User: The target is the ascorbate-specific PTS system EIIA component from Lacrimispora.

Target sequence: MSIINEKCIALRLDASDAQEGIVKAGQVLLQEGYIRQEYIDAMLKNFEKNGPYFAIAPGFAMPHARPEDGVIQSGISLITLKTPVPFGSSNDPVKLIMALATSSDNEHLEFMTKIAGILGKEQVIERLYQCMTADEAMSIINND

Starting nanobody, numbered sequentially along the chain: EVQLVESGGGLVQAGGSLRLSCVASGITSGGDLAAWYRQPPGNERDWVATIIVTVTFYADSVKGRFTVSRDNAKNTLYLQMNSLEPEDTATYYCWDQYSGIWGQGTLVTVSS

The predicted pose of the binder on its target:
Amino acid sequence: MSIINEKCIALRLDASDAQEGIVKAGQVLLQEGYIRQEYIDAMLKNFEKNGPYFAIAPGFAMPHARPEDGVIQSGISLITLKTPVPFGSSNDPVKLIMALATSSDNEHLEFMTKIAGILGKEQVIERLYQCMTADEAMSIINND
Amino acid sequence: EVQLVESGGGLVQAGGSLRLSCVASGITSGGDLAAWYRQPPGNERDWVATIIVTVTFYADSVKGRFTVSRDNAKNTLYLQMNSLEPEDTATYYCWDQYSGIWGQGTLVTVSS
């Protein structure tokens, strides 16, 4: 059983800025029924307030909002950007984005543990960035 | 409500060590994604280190010298700073992703 739904992986996307990257990461979740549009709007609002801090590691950002902002069910998207974009922090430029939606505090820890499992793999951010297909990304996510 | 209180800052000579603490009170579901930032005098806040559950990331400028860790029983985030240099002089802040809350900061001054 995969940590991330493979339909929630979209690679080598075009984005001109951080906001477009966040929208595209959210649209993947929206299309697969994890969130409502309001959640994307909420992530963008949160970006205006705290956006640089979504970039939590070099090249990697994890935008999110609150469960009440339109989460239908908990899920994670993974996108990569053809051209990395600035979020406004020393972790710039961002090239890998995981949008996180959790429906409750209880599921928050569960999903953070799944994300940590992915992020703990050797050179994983760069390895995921180099992927050309969702199958390649899934192989990295599911293998040590 | 949720409060983050940093401590452990002070004046230290270059080459020295300090251990910073960040104690969280209130809602305790935070700390699974937390970070240290620093603000050098007259500059913006710069990222120092992130911890997500057990996985850690460090800014290149501190890698090998600083270690972030957490004691969940005490709701405390730590930053062990070794081999300090004058360029490390800054106010250090902890940040909790879940709550979106910052601490008030603790000043670290490294003298040459």

All structures and binding changes here are computed by a model, not measured.

What do the nanobody mutations T50→G and I52→L do, both in CDR2?

Advisor: The design ranks lower than the starting nanobody. T50 rests against the target's I56 and hydrogen-bonds to its backbone, while glycine keeps no steady contact. L52 still meets the target's M112, I115 and A116, but loses L119.

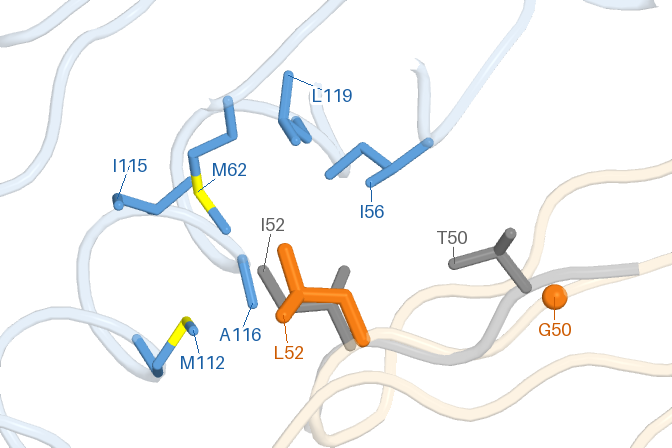
T50→G and I52→L near target I56, M112 and L119, with old side chains gray, new ones orange and target residues blue. Here and below, any dashes link polar atoms that lie close in one sampled model; the text goes by what most predictions agree on, which may be fewer bonds.

User: And T50→Y alone?

Advisor: It is predicted to be damaging. Tyrosine still touches target I56, and its hydrogen bond goes to the target's A55 backbone instead. Despite some gains elsewhere, the binder's L33 and W47 lose hydrophobic contacts, suggesting that the ring shifts the fit.

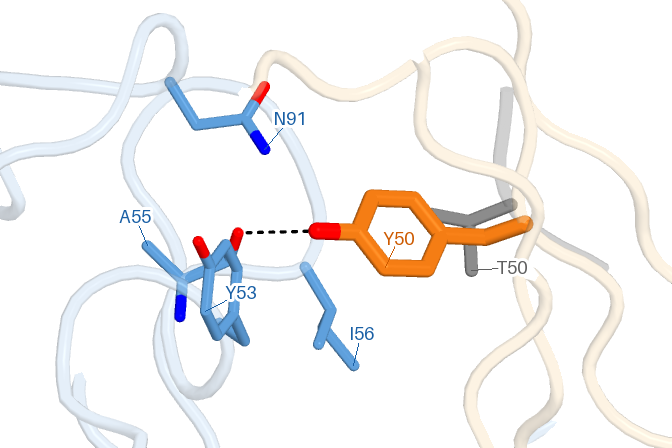
T50→Y beside target Y53, A55 and I56.

User: How about I52→R with Q97→N in CDR3?

Advisor: This design ranks far lower, and the model cannot place it reliably. Arginine may suit isoleucine's hydrophobic patch poorly, and asparagine may be too short for glutamine's hydrogen bond to target H64.

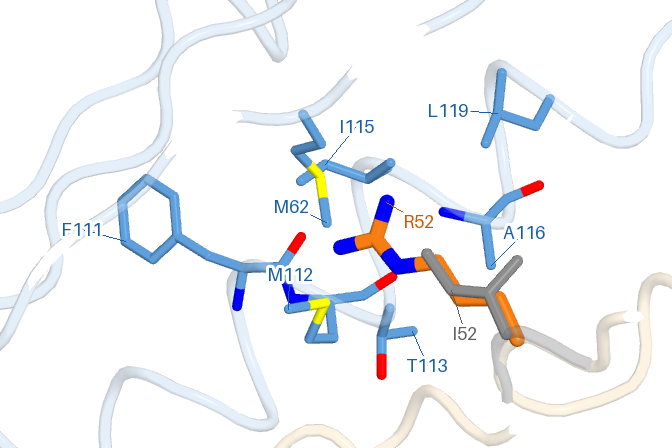
I52→R overlaid on the earlier pose, near target M112, I115, A116 and L119.

User: What about I52→H and Q97→V?

Advisor: A weaker binder is expected. H52 adds a hydrogen bond to the target's M112 backbone but loses L119. V97 has no polar side chain to bond with target H64, and lies against target Y53 instead.

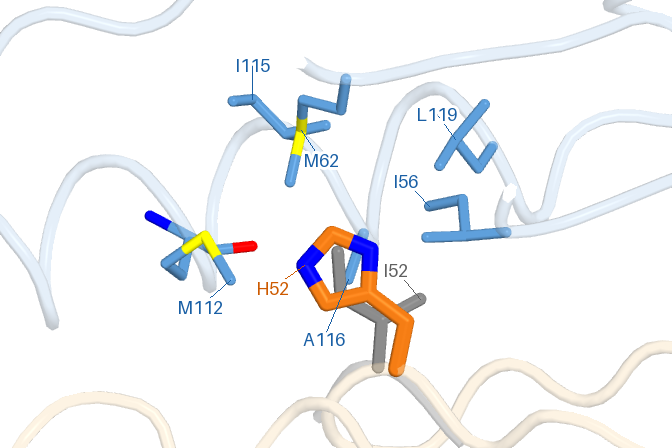
I52→H among target M112, I115, A116 and L119.

User: Suppose T50→L is paired with I52→F?

Advisor: The pair is predicted to be severely damaging. No dependable complex emerges, so crowding by the two larger side chains is only a guess.

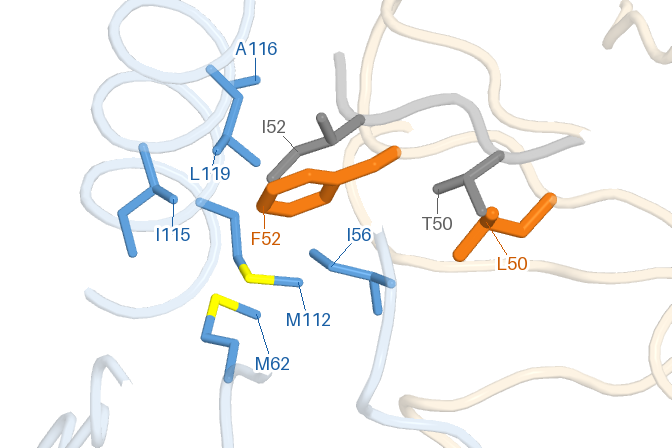
T50→L and I52→F near target I56, M112 and L119.

User: And D32→E in CDR1 with I52→Y?

Advisor: The design ranks far lower, and its binding mode is uncertain. The longer glutamate might upset D32's hydrogen bond to target H108, or tyrosine might be too bulky for isoleucine's place.

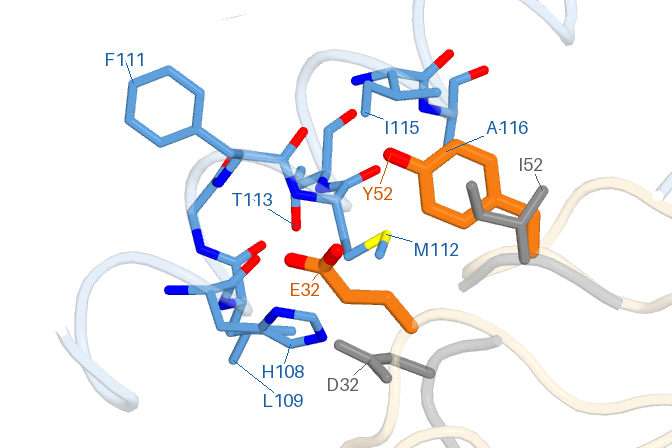
D32→E and I52→Y superimposed on the earlier pose, near target H108, M112 and A116.

User: What happens with T50→D and, in CDR3, Y98→K?

Advisor: It is expected to be a weaker binder. Lysine replaces tyrosine's hydrogen bond to target D105 with a salt bridge and stays against target H108. D50, however, only grazes target I56 and A57, nonpolar company for a charge, and threonine's hydrogen bond is gone.

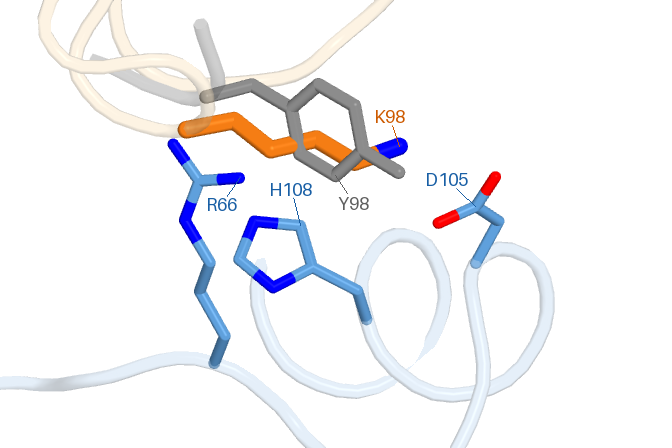
Y98→K with target R66, D105 and H108.

User: How does D32→S fare with F57→N in CDR2?

Advisor: It ranks much lower. Serine loses the hydrogen bond to target H108. The phenylalanine ring covers the target's A57 and L119, whereas the small, polar asparagine merely brushes A57 and P58.

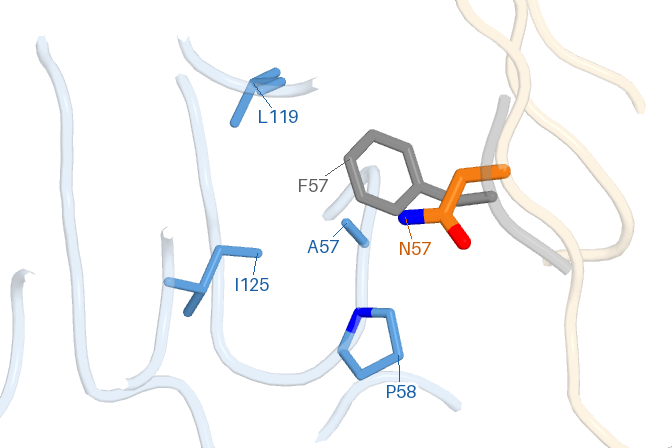
F57→N near target A57, P58 and L119.

User: And D32→S with T50→I?

Advisor: These mutations are predicted to be damaging. S32 again hardly reaches target H108. Isoleucine keeps the contact with target I56, but has no hydroxyl to bond with its backbone.

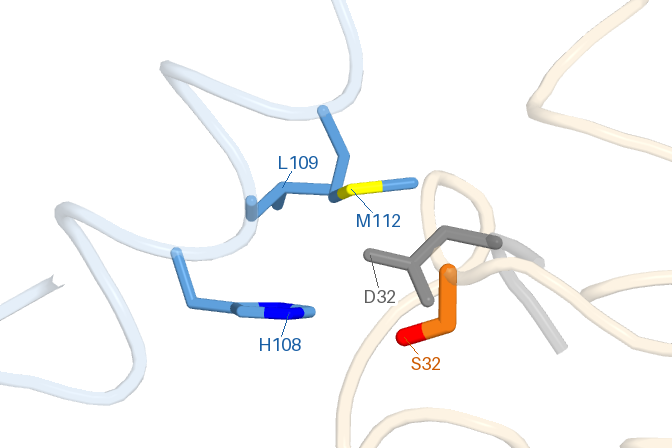
D32→S beside target H108, L109 and M112.

User: What of T50→V and Y98→N?

Advisor: A much weaker binder is expected. Valine mimics threonine's shape and still meets target I56, without the hydrogen bond. N98 loses tyrosine's bond to target D105 and only skims R66 and H108. Either loss could explain the drop.

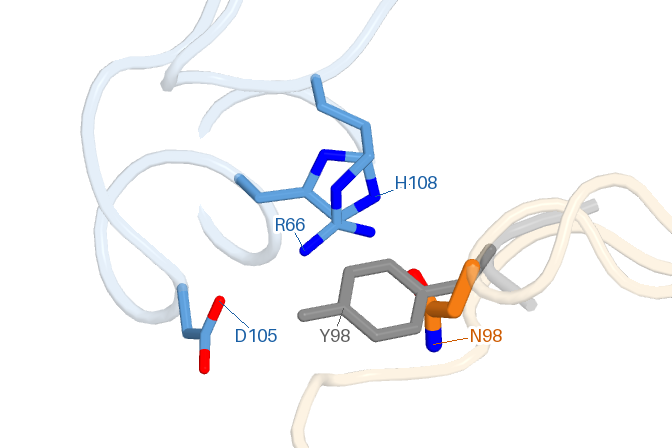
Y98→N near target R66, D105 and H108.

User: What about L33→A in CDR1 with I52→V?

Advisor: This design ranks higher than the start and becomes the current lead, carrying both mutations forward. Alanine largely gives up leucine's contacts with target I56 and M112, and valine keeps only target A116 and L119. Meanwhile, the binder's Q97 reaches target I56 and Y98 bonds to target R66. Smaller side chains may let the nanobody settle differently, though neither can be credited alone.

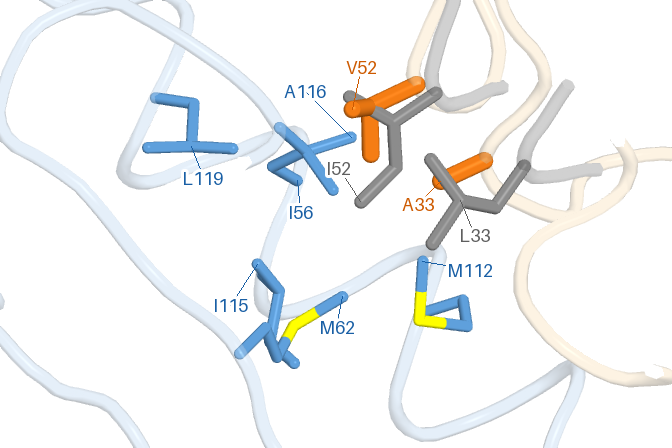
L33→A and I52→V near target I56, M112, A116 and L119.

User: And A33→L with Q97→R?

Advisor: The pair is predicted to be advantageous, and both mutations enter the current lead. Where alanine made little contact, the restored leucine now lies against target M62. Arginine stays on target H64 and hydrogen-bonds to target T102, replacing glutamine's bond to the M62 backbone. The binder's Y37 gains a bond to the target's Y53 backbone, although Y98 loses its bonds to target R66 and D105.

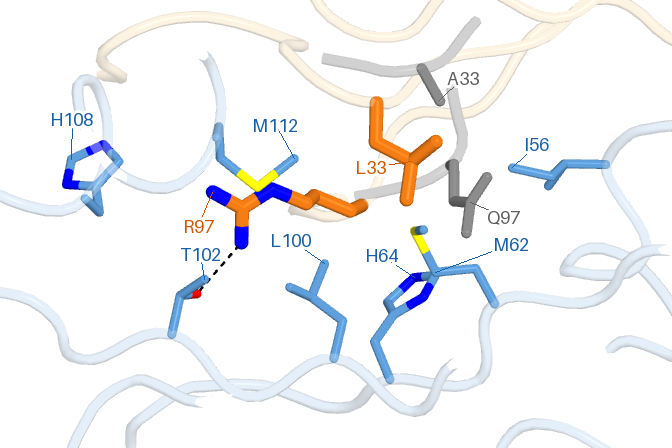
A33→L and Q97→R around target M62, H64 and T102.

User: What does T50→L do by itself?

Advisor: It ranks far below the current lead, with no trustworthy docked structure. Leucine is larger and cannot make threonine's hydrogen bond to target I56, so size and polarity may both matter.

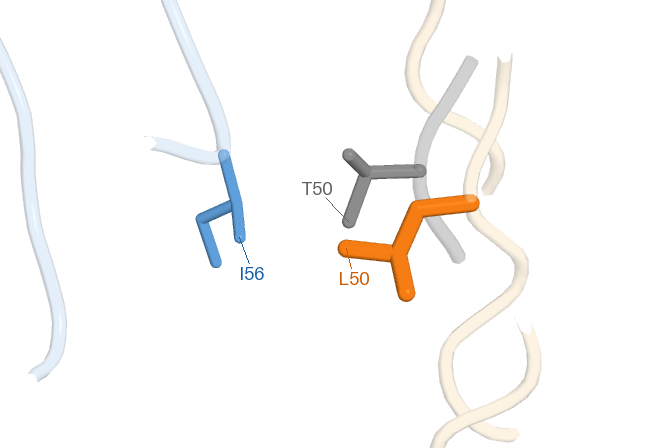
T50→L next to target I56.

User: How about D32→E with V53→I in CDR2?

Advisor: The design is expected to be a far weaker binder. In the current lead, D32 leans on target M112, while glutamate finds no lasting partner. I53 keeps target M112 and A116 and adds T113. The binder's L33 also leaves target M62, and Y37 loses its bond to the target backbone.

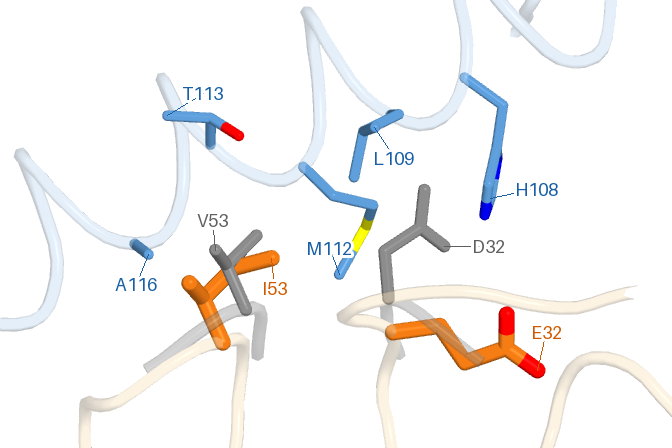
D32→E and V53→I near target M112, T113 and A116.

User: And L33→I?

Advisor: It is predicted to be damaging. Isoleucine contacts target M112 instead of M62. The binder's D32 bonds to target H108, but Y37 loses its bond to the target backbone and V52 leaves target A116. Branching closer to the backbone may nudge the fit.

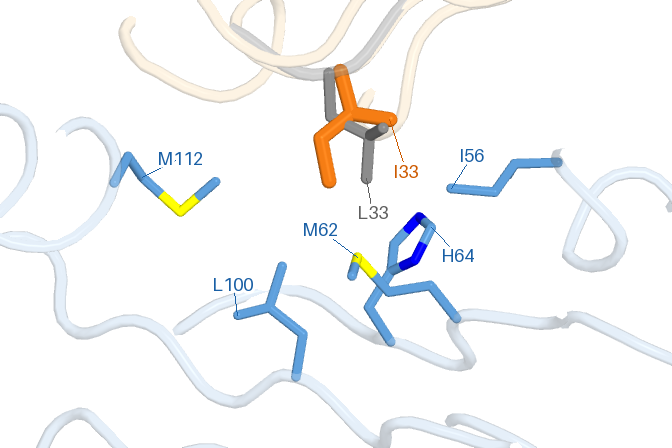
L33→I near target I56, M62 and M112.

User: What about G100→V in CDR3?

Advisor: A stronger binder is expected, and this becomes the current lead. Glycine scarcely meets target N50, while valine nestles against both N50 and Y53, probably filling unused space. The framework also gains hydrogen bonds to the target backbone, from Y37 to P52 and A55 and from W47 to I56.

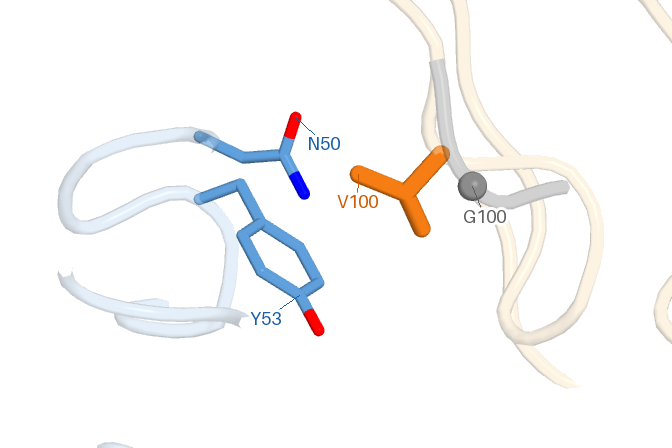
G100→V beside target N50 and Y53.

User: Which design is best overall?

Advisor: The one carrying I52→V, Q97→R and G100→V, with L33 back in place. It ranks far higher than the start, and its predicted interface is confident.

Final sequence: EVQLVESGGGLVQAGGSLRLSCVASGITSGGDLAAWYRQPPGNERDWVATIVVTVTFYADSVKGRFTVSRDNAKNTLYLQMNSLEPEDTATYYCWDRYSVIWGQGTLVTVSS

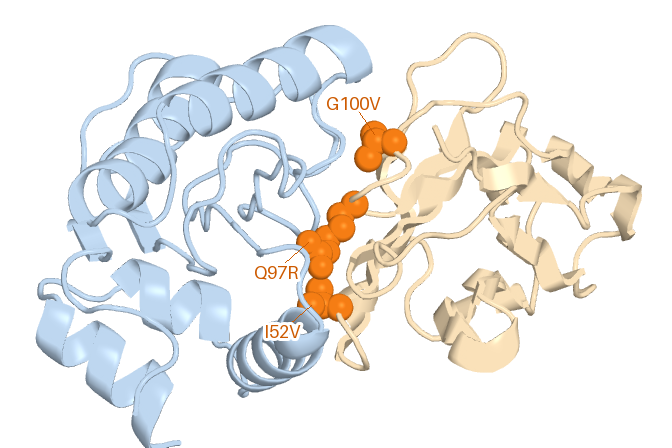
The final complex, with the target pale blue, the binder pale orange and side chains that differ from the start as orange spheres.

User: What does this target want from a binder?

Advisor: The predictions favor hydrophobic cover plus hydrogen bonds to the target's loop backbone from P52 to I56. The binder's Y37, W47 and T50 supply those bonds, and the small hydroxyl-bearing threonine looks especially important, since every design replacing it ranks lower. Aromatic Y37, W95 and W102 gather around target Y53, helped by valine at binder position 100.

Against the target's M112, A116 and L119, the predictions favor compact valines at binder positions 52, 53 and 55, with F57's ring alongside. They also favor leucine at 33 for target M62, a short aspartate at 32, and the long reach of R97 and Y98 toward target H64, R66 and T102.

They argue against replacing T50, putting bulky or charged residues at 52, and using isoleucine at 33. Changes at 32, 57 and 98 also look risky, but like those at 52, they appear only in pairs, so their individual costs are uncertain.